Designing a nanobody against a fungal 3-oxoacyl-[acyl-carrier-protein] reductase

An arginine in a glycine-flanked loop marks this site on the 3-oxoacyl-[acyl-carrier-protein] reductase from Sordariomycetes, with helices nearby offering both acidic and basic side chains. The binder is a 118-residue nanobody. Every structure and binding outcome here is predicted by computer, not measured.

Target sequence: MQTVPENFTKIEQDLAGKLAIVTGSSRGIGREIAIHLASRGANIIGTCATPSSLSKFESLKAEVEALYAKAGQAHSPSIIGIVAPLTQPQEYTANIVAAVKKAGGTVNILVQNAAIVELSPIGMIEEQDVERMLTANIAASVLLVQCLLSYFSPDSRIINISSEGARDPSPLTCAYLRLLYAHSLDNTLD

Starting nanobody: QVQLVESGGGLVQAGGSLRLSCAASRSDFIIYSMGWYRQAPGKQRELVADIFSKGRIVYADSVKGRFTIARDNAKNTAYLQMNSLKPEDTAVYYCNADIYGDYEQDLWGQGTQVTVSS

A model of the two together, with the target as the first chain:
Amino acid sequence: MQTVPENFTKIEQDLAGKLAIVTGSSRGIGREIAIHLASRGANIIGTCATPSSLSKFESLKAEVEALYAKAGQAHSPSIIGIVAPLTQPQEYTANIVAAVKKAGGTVNILVQNAAIVELSPIGMIEEQDVERMLTANIAASVLLVQCLLSYFSPDSRIINISSEGARDPSPLTCAYLRLLYAHSLDNTLD
Amino acid sequence: QVQLVESGGGLVQAGGSLRLSCAASRSDFIIYSMGWYRQAPGKQRELVADIFSKGRIVYADSVKGRFTIARDNAKNTAYLQMNSLKPEDTAVYYCNADIYGDYEQDLWGQGTQVTVSS
Repeated sequence: MQTVPENFTKIEQDLAGKLAIVTGSSRGIGREIAIHLASRGANIIGTCATPSSLSKFESLKAEVEALYAKAGQAHSPSIIGIVAPLTQPQEYTANIVAAVKKAGGTVNILVQNAAIVELSPIGMIEEQDVERMLTANIAASVLLVQCLLSYFSPDSRIINISSEGARDPSPLTCAYLRLLYAHSLDNTLD
Repeated sequence: QVQLVESGGGLVQAGGSLRLSCAASRSDFIIYSMGWYRQAPGKQRELVADIFSKGRIVYADSVKGRFTIARDNAKNTAYLQMNSLKPEDTAVYYCNADIYGDYEQDLWGQGTQVTVSS
């Protein structure tokens, strides 16, 4: 009796040739989402907030290459990391748009995972920290969709990640902001 | 505030060994991964090894078979055993930890020098 060889479980390539942007993908759940999309054939543009974290995309790329090597597939999709600071929406959007242009100008998947977190006890919350969180978690994300409108195709998808729905254990994240962009999905792509 | 405290660097002859350690200063955060990156003068910081909380490990090709990363989740500490050291391994070695938190917040150690003489 023969066991089924592991190569019969080949990686499904239903995203081959597609471009996915995954913000906040140098680490954490964004990194895991990027690996998952790349395992299905998508080319990845990932973002991190600082130049020192660009090297973490080497870890992501190495993991994707190993995954493809184990499956006996010689080519893995491209993984490109860029610096895009979420608290500076003009720079954030400009840097992502520039990377899209270099990648051929079509975005098939946008995963908005990057967020900042302010952890202050009730009674110590400062207005400037609230403003910083709204700028990063709402304004930058809305403006990115707007800047990418001409780069989407009719079947493109926007996925907004909620810290409550996607993450282990921090109850202090900005859960009330989690689905703003999901409500705009149909209107943006029509 | 979380700080990463590194130790174990130094000067060693080619073919020798060093063991680096990196401990998080607090345990009230969940640490998704810990890893080591290195930077030689005039070069960009590059991957050495990452280890994830459930034991998944990634190595740079240049160190596979010579370096071993491990973590002690109870102590929030990562270890890098570096064997068969070569002069090209000379660099400042930085610990990195992914904690659950702010996109704009980087958690890196101050770096420890590793020098491999021929």

Numbering is sequential along each chain, not by an antibody scheme. Each round makes substitutions in the binder and compares the result with the parent, the best design so far.

Round 1. Q: Is changing tyrosine 100 to glutamate, in CDR3, predicted to impair binding? A: No, predicted binding improves. Tyr100 rests against the target's Pro169, whereas Glu100 lies along the target's Arg167 and forms a salt bridge with it. Trading a nonpolar contact for a complementary charge plausibly explains the gain. This variant becomes the parent.

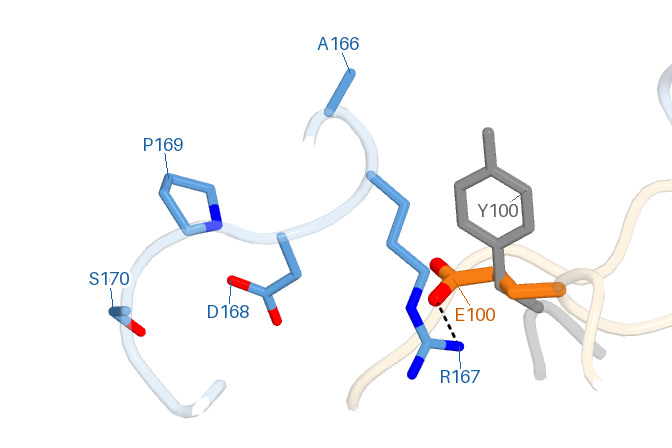
Tyrosine 100 to glutamate near target Arg167 and Pro169, with the old side chain gray, the new one orange and target residues blue. Only one of the repeated predictions is pictured each time, with dashes for its possible hydrogen bonds; the text counts only contacts that most of the models share.

Round 2. Q: Is aspartate 28 to threonine (CDR1) with arginine 56 to tyrosine (CDR2) a predicted gain, loss or neutral change? A: A large loss, with no reliable placement on the target. Asp28 has no lasting contact, but Arg56 makes a salt bridge with the target's Glu63, which neutral tyrosine cannot reproduce. That is the likelier cause, though neither substitution is tried alone.

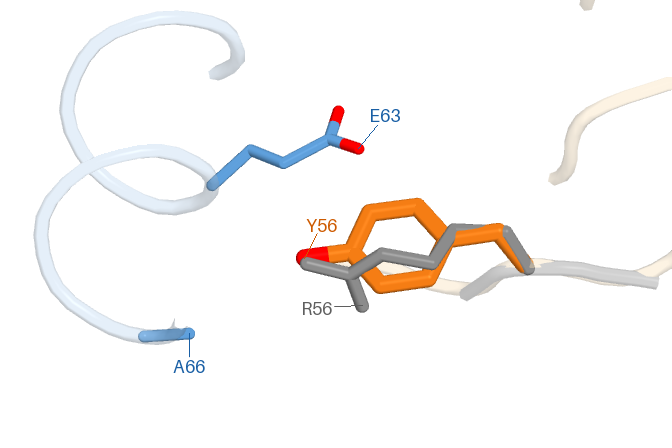
Arginine 56 to tyrosine, overlaid on the parent's pose near target Glu63 and Ala66.

Round 3. Q: If built, would a variant with glutamate 100 to leucine and glutamate 104 to glutamine, both in CDR3, be expected to beat the parent? A: Probably not; it is predicted to fall far short, and its position is uncertain. Leucine cannot keep the salt bridge to target Arg167. Glu104 hydrogen-bonds to the target backbone at Leu86 and Thr87, where glutamine may be a weaker acceptor. Two negative charges go at once, so their effects cannot be separated.

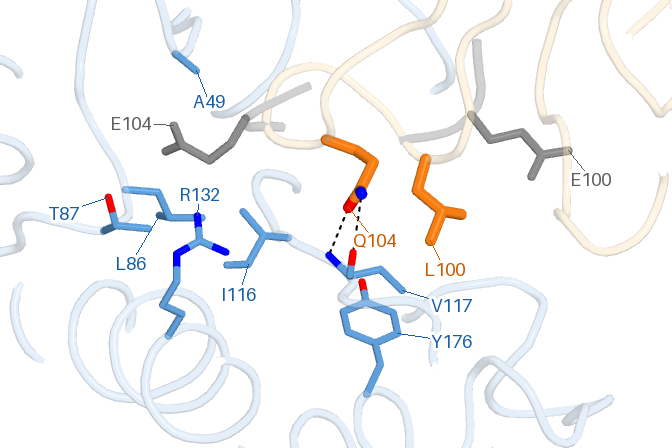
Glutamate 104 to glutamine and glutamate 100 to leucine, with target Leu86, Thr87 and Ile116.

Round 4. Q: Does glutamate 100 to tyrosine with tyrosine 103 to glycine outperform the parent in predicted binding? A: No, it underperforms badly. Tyr103, in CDR3, nestles among target residues including Gly24, Ala49, Leu86 and Ala114, and hydrogen-bonds to Thr47 and the backbone of Cys48, Ala84 and Ala115. Gly103 only grazes target Arg27, and the binder's neighboring Asp102 loses its contacts too. The restored Tyr100 finds no steady partner, so both substitutions may contribute.

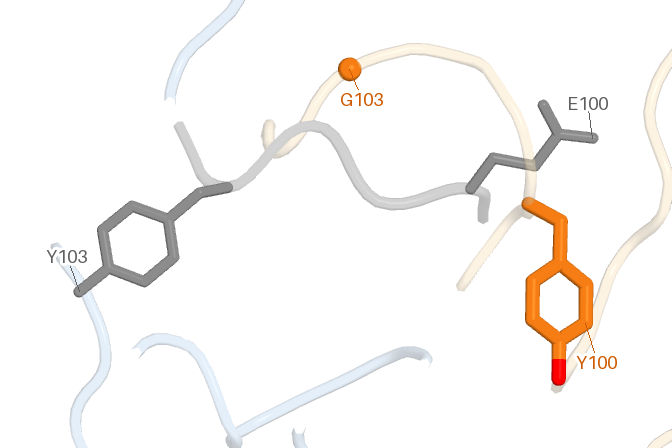
Tyrosine 103 to glycine and glutamate 100 to tyrosine, with the parent overlaid on the new pose and no target residue close enough to draw.

Round 5. Q: If I change glutamate 100 to glutamine and glutamate 104 to tyrosine, does predicted binding go down? A: Yes, it drops sharply. Gln100 gives up the bridge to target Arg167 and merely brushes Gln90. Tyr104 lies against the target's Ala94, Val97 and Cys147 instead of bonding to Leu86 and Thr87. The new packing apparently does not repay the lost polar contacts.

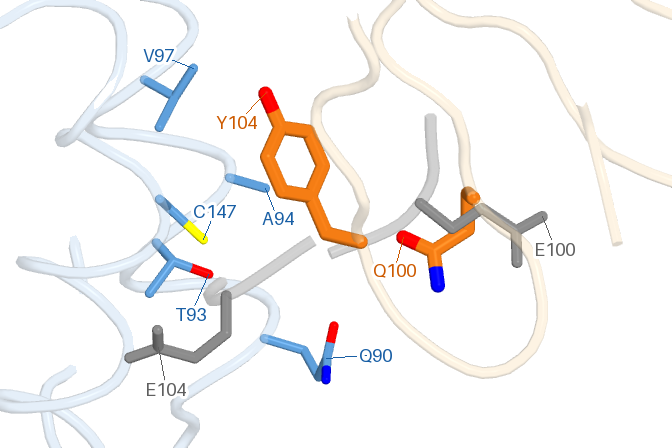
Glutamate 104 to tyrosine and glutamate 100 to glutamine, with the parent overlaid on the new pose near target Gln90, Ala94, Val97 and Cys147.

Round 6. Q: Is tyrosine 103 to proline predicted to impair binding? A: Yes, predicted binding is impaired. Proline has neither the aromatic ring nor the hydroxyl of Tyr103, and here it only skims target Arg27. The binder's Asp102 also lets go of target Ile116 and Val117, and its Glu104 loses the bond to Leu86. In this parent, the tyrosine seems to hold the surrounding loop in place.

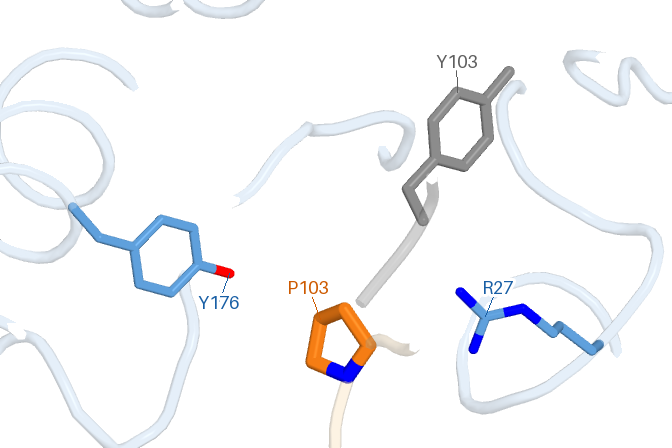
Tyrosine 103 to proline, with the parent overlaid on the new pose near target Arg27 and Tyr176.

Round 7. Q: How would you label aspartate 102 to alanine with glutamine 105 to tyrosine, both in CDR3: predicted gain, loss or neutral? A: A large loss, and no dependable pose emerges. Asp102 touches target Ile116 and bonds to the backbone of Val117, a bond alanine's side chain cannot make. Asp102 and Gln105 also each form a backbone hydrogen bond with target Arg27. Such bonds depend on loop shape, which either substitution could disturb.

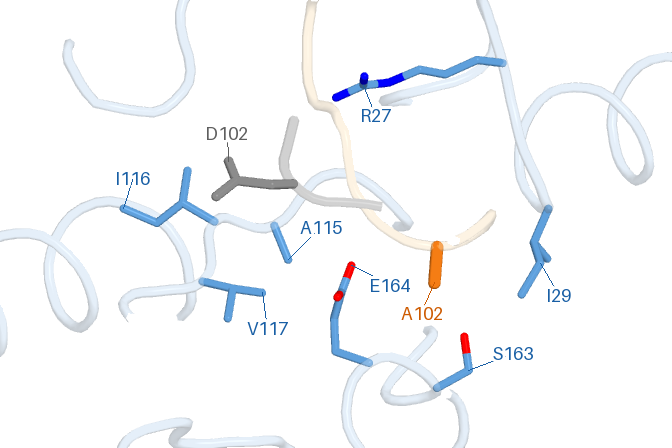
Aspartate 102 to alanine, overlaid on the parent's pose near target Arg27, Ile116 and Val117.

Round 8. Q: Assuming tyrosine 103 to isoleucine and glutamine 105 to leucine were built together, would the variant be expected to beat the parent? A: Probably not; the prediction is far worse and leaves the placement unresolved. Isoleucine is hydrophobic but cannot supply the tyrosine's reach or side-chain hydrogen bonds. Leucine could in principle keep the backbone bond that Gln105 makes with target Arg27, so position 103 is the stronger suspect.

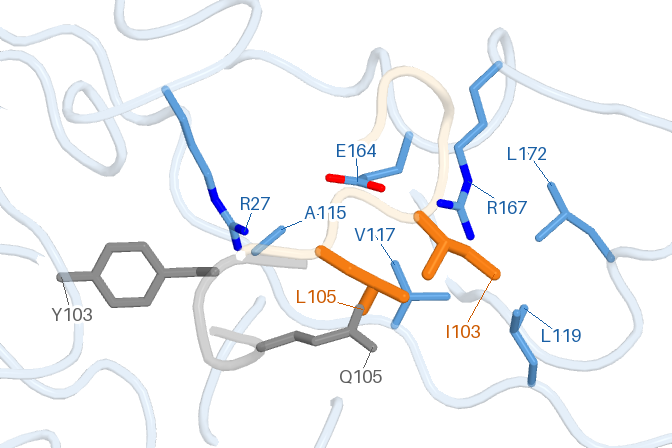
Tyrosine 103 to isoleucine and glutamine 105 to leucine, overlaid on the parent's pose near target Arg27, Ala115 and Val117.

Round 9. Q: Is phenylalanine 52 to methionine (CDR2) with aspartate 106 to glycine (CDR3) predicted to outperform the parent? A: No, it underperforms by a wide margin, with no trustworthy pose. Phe52 lies against target Arg31, and a flat ring generally suits an arginine better than flexible methionine does. Asp106 hydrogen-bonds to the target's Thr50 and Ser53, for which glycine has no side chain. Either loss could be responsible.

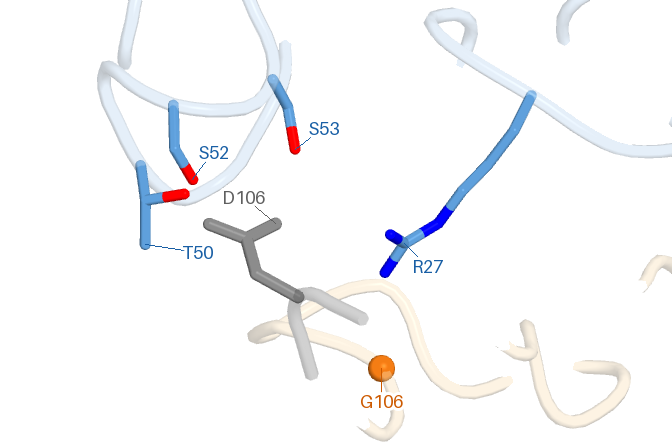
Aspartate 106 to glycine near target Thr50, Ser52 and Ser53.

Round 10. Q: If I introduce asparagine 96 to glutamine and aspartate 106 to leucine, both in CDR3, does predicted binding go down? A: Yes, steeply, and the binder cannot be placed with confidence. Asn96 hydrogen-bonds to target Lys56, and glutamine's extra carbon may misplace the amide. Leucine puts a nonpolar group where Asp106 meets the hydroxyls of target Thr50 and Ser53. This polar patch may need both the right length and the right chemistry.

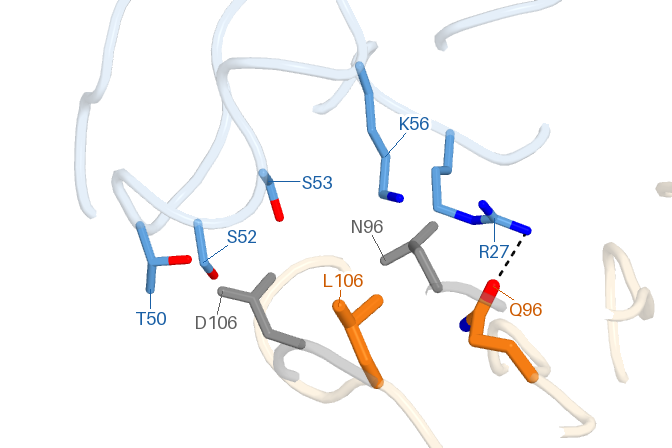
Aspartate 106 to leucine and asparagine 96 to glutamine near target Thr50, Ser53 and Lys56.

Round 11. Q: Is glycine 55 to aspartate (CDR2) with tyrosine 103 to proline predicted to impair binding? A: No, predicted binding improves, and this variant becomes the parent. Pro103 trades the tyrosine's network for packing on target Ala115. The binder's Ile99 gains a backbone bond with target Arg27, Asp106 gains a salt bridge with Lys56, and Glu104 leaves Leu86 and Thr87 for Ala49. Proline alone fares worse in round 6, so Asp55 makes the difference in this setting. It has no steady target contact, however, and the contacts do not explain how it helps.

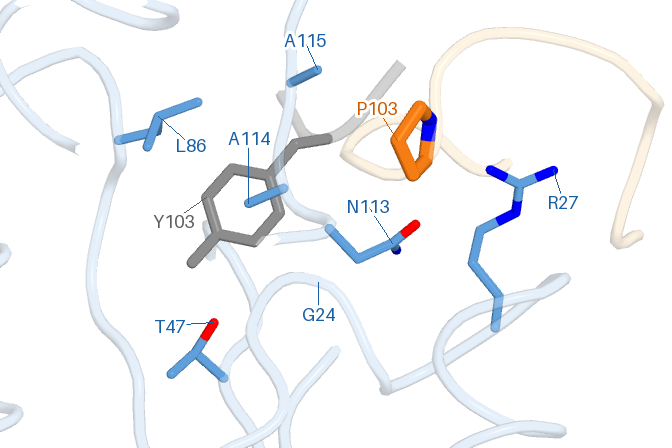
Tyrosine 103 to proline near target Gly24, Thr47, Ala114 and Ala115.

Round 12. Q: Does phenylalanine 52 to isoleucine with aspartate 106 to tyrosine count as a predicted gain, loss or neutral change? A: A large loss, without a credible pose. Asp106 now bonds to target Ser53 and pairs with Lys56, and bulky, uncharged tyrosine is a poor stand-in. Isoleucine also removes the ring lying against target Arg31. Every replacement at these positions fares poorly, though always alongside a second substitution.

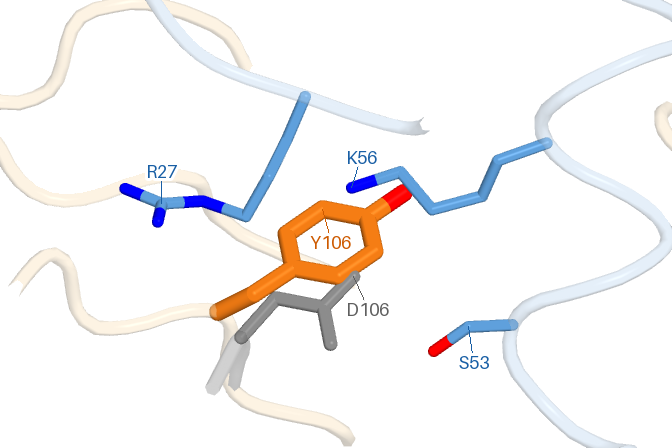
Aspartate 106 to tyrosine, overlaid on the parent's pose near target Arg27, Ser53 and Lys56.

Round 13. Q: If made, would glutamate 100 to lysine with glutamine 105 to leucine be expected to beat the parent? A: Probably not; they are predicted to be about even, so the parent stays. Glu100 no longer pairs with target Arg167 in this parent, and like Gln105 it only grazes Arg27, which may be why a charge reversal is tolerated. Lys100 has no steady contact, and Leu105 still brushes Arg27. The binder's Ile99 and Asp102 lose their backbone bonds with Arg27 and Pro103 leaves Ala115, while framework Trp108 picks up target Ser52.

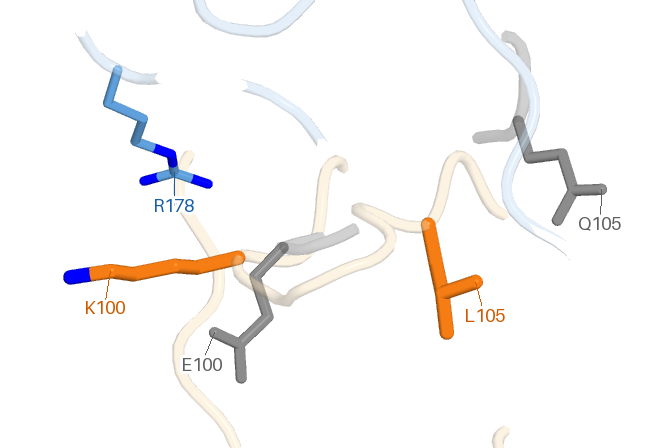
Glutamine 105 to leucine and glutamate 100 to lysine, with the parent overlaid on the new pose near target Arg178.

Round 14. Q: Does glycine 101 to glutamate, in CDR3, outperform the parent in predicted binding? A: No, they perform alike, and the substitution is not kept. Gly101 scarcely meets target Arg27, and Glu101 finds no lasting partner despite its complementary charge. The binder's Glu104 loses contact with target Ala49 at no evident cost.

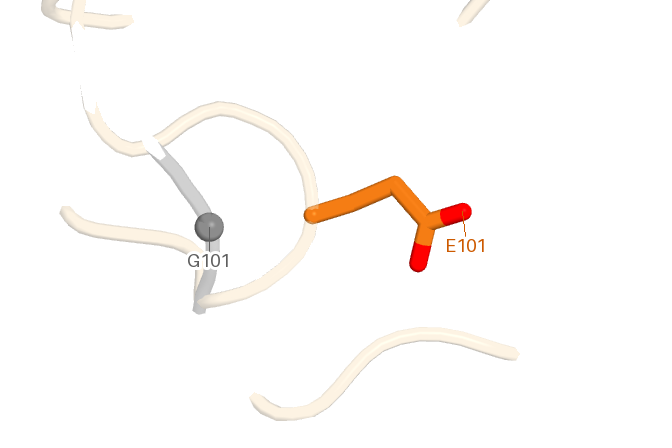
Glycine 101 to glutamate, with no target residue close enough to draw.

Round 15. Q: If I change tyrosine 59 to leucine (CDR2) and glycine 101 to histidine, does predicted binding go down? A: No, it holds steady, and the parent is retained. Tyr59 only skims target Ala62, and neither Leu59 nor His101 makes a steady contact. The binder's Glu104 again slips off target Ala49. Both substituted positions appear peripheral.

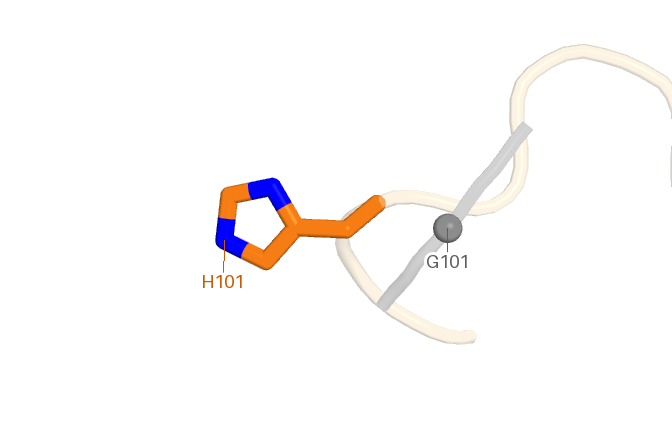
Glycine 101 to histidine, with no target residue close enough to draw.

Round 16. Q: Is aspartate 50 to tyrosine (CDR2) with aspartate 98 to glycine (CDR3) predicted to impair binding? A: Yes, severely, and the binder adopts a different pose. Asp50 hydrogen-bonds to target Ser59, while Asp98 makes a salt bridge with Arg27 and bonds to the backbone of Gly28. In the variant, Tyr50 instead packs against and bonds to target Lys101, which Gly98 just grazes. Removing both carboxylates seems to unseat the binder.

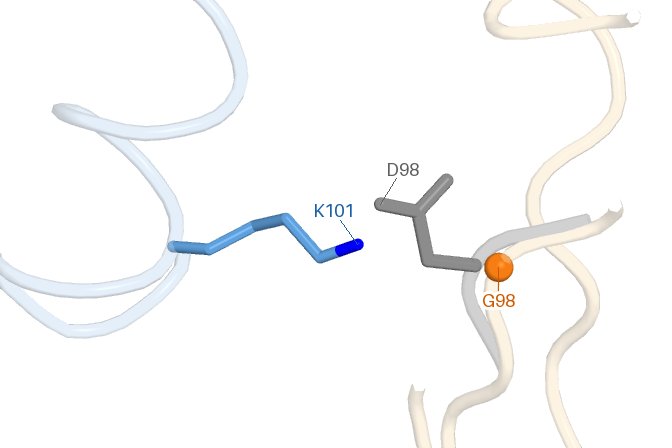
Aspartate 98 to glycine, with the parent overlaid on the new pose near target Lys101.

The best design comes from round 11 and carries glycine 55 to aspartate, tyrosine 100 to glutamate and tyrosine 103 to proline. It is predicted to bind far better than the starting nanobody, with a confidently modelled interface.

Final nanobody: QVQLVESGGGLVQAGGSLRLSCAASRSDFIIYSMGWYRQAPGKQRELVADIFSKDRIVYADSVKGRFTIARDNAKNTAYLQMNSLKPEDTAVYYCNADIEGDPEQDLWGQGTQVTVSS

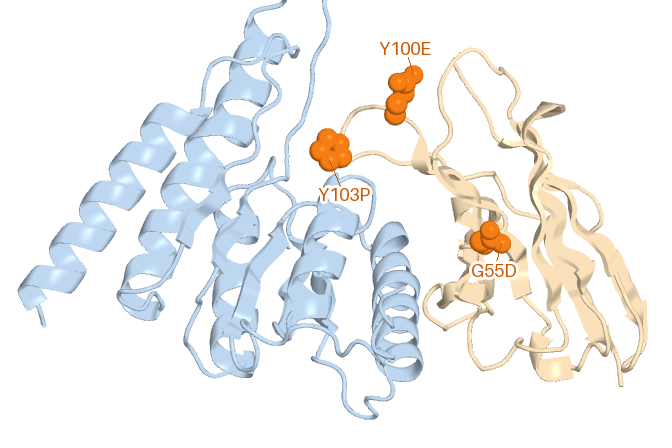
The final complex, with the target pale blue, the binder pale orange and side chains that differ from the start as orange spheres.

What does this target want from a binder? The predictions favor short polar side chains facing its basic residues and hydroxyls: Asp98 for target Arg27, Asp106 for Lys56 and Ser53, Asn96 for Lys56, and Asp50 for Ser59. They also favor a ring at binder position 52 against target Arg31, and a positive Arg56 reaching target Glu32 and Glu63. The binder's Asp102, Pro103 and Glu104 cover the target loop from Ala114 to Ile116, while framework Tyr37, Leu47 and Trp108 rest on the helix bearing Lys56.

The predictions argue against replacing those polar anchors with glycine or bulky hydrophobic residues, although the evidence comes from paired substitutions. They favor tyrosine at binder position 103 unless proline is accompanied by Asp55. In the final design, positions 59, 100, 101 and 105 tolerate the substitutions tried, with no predicted gain.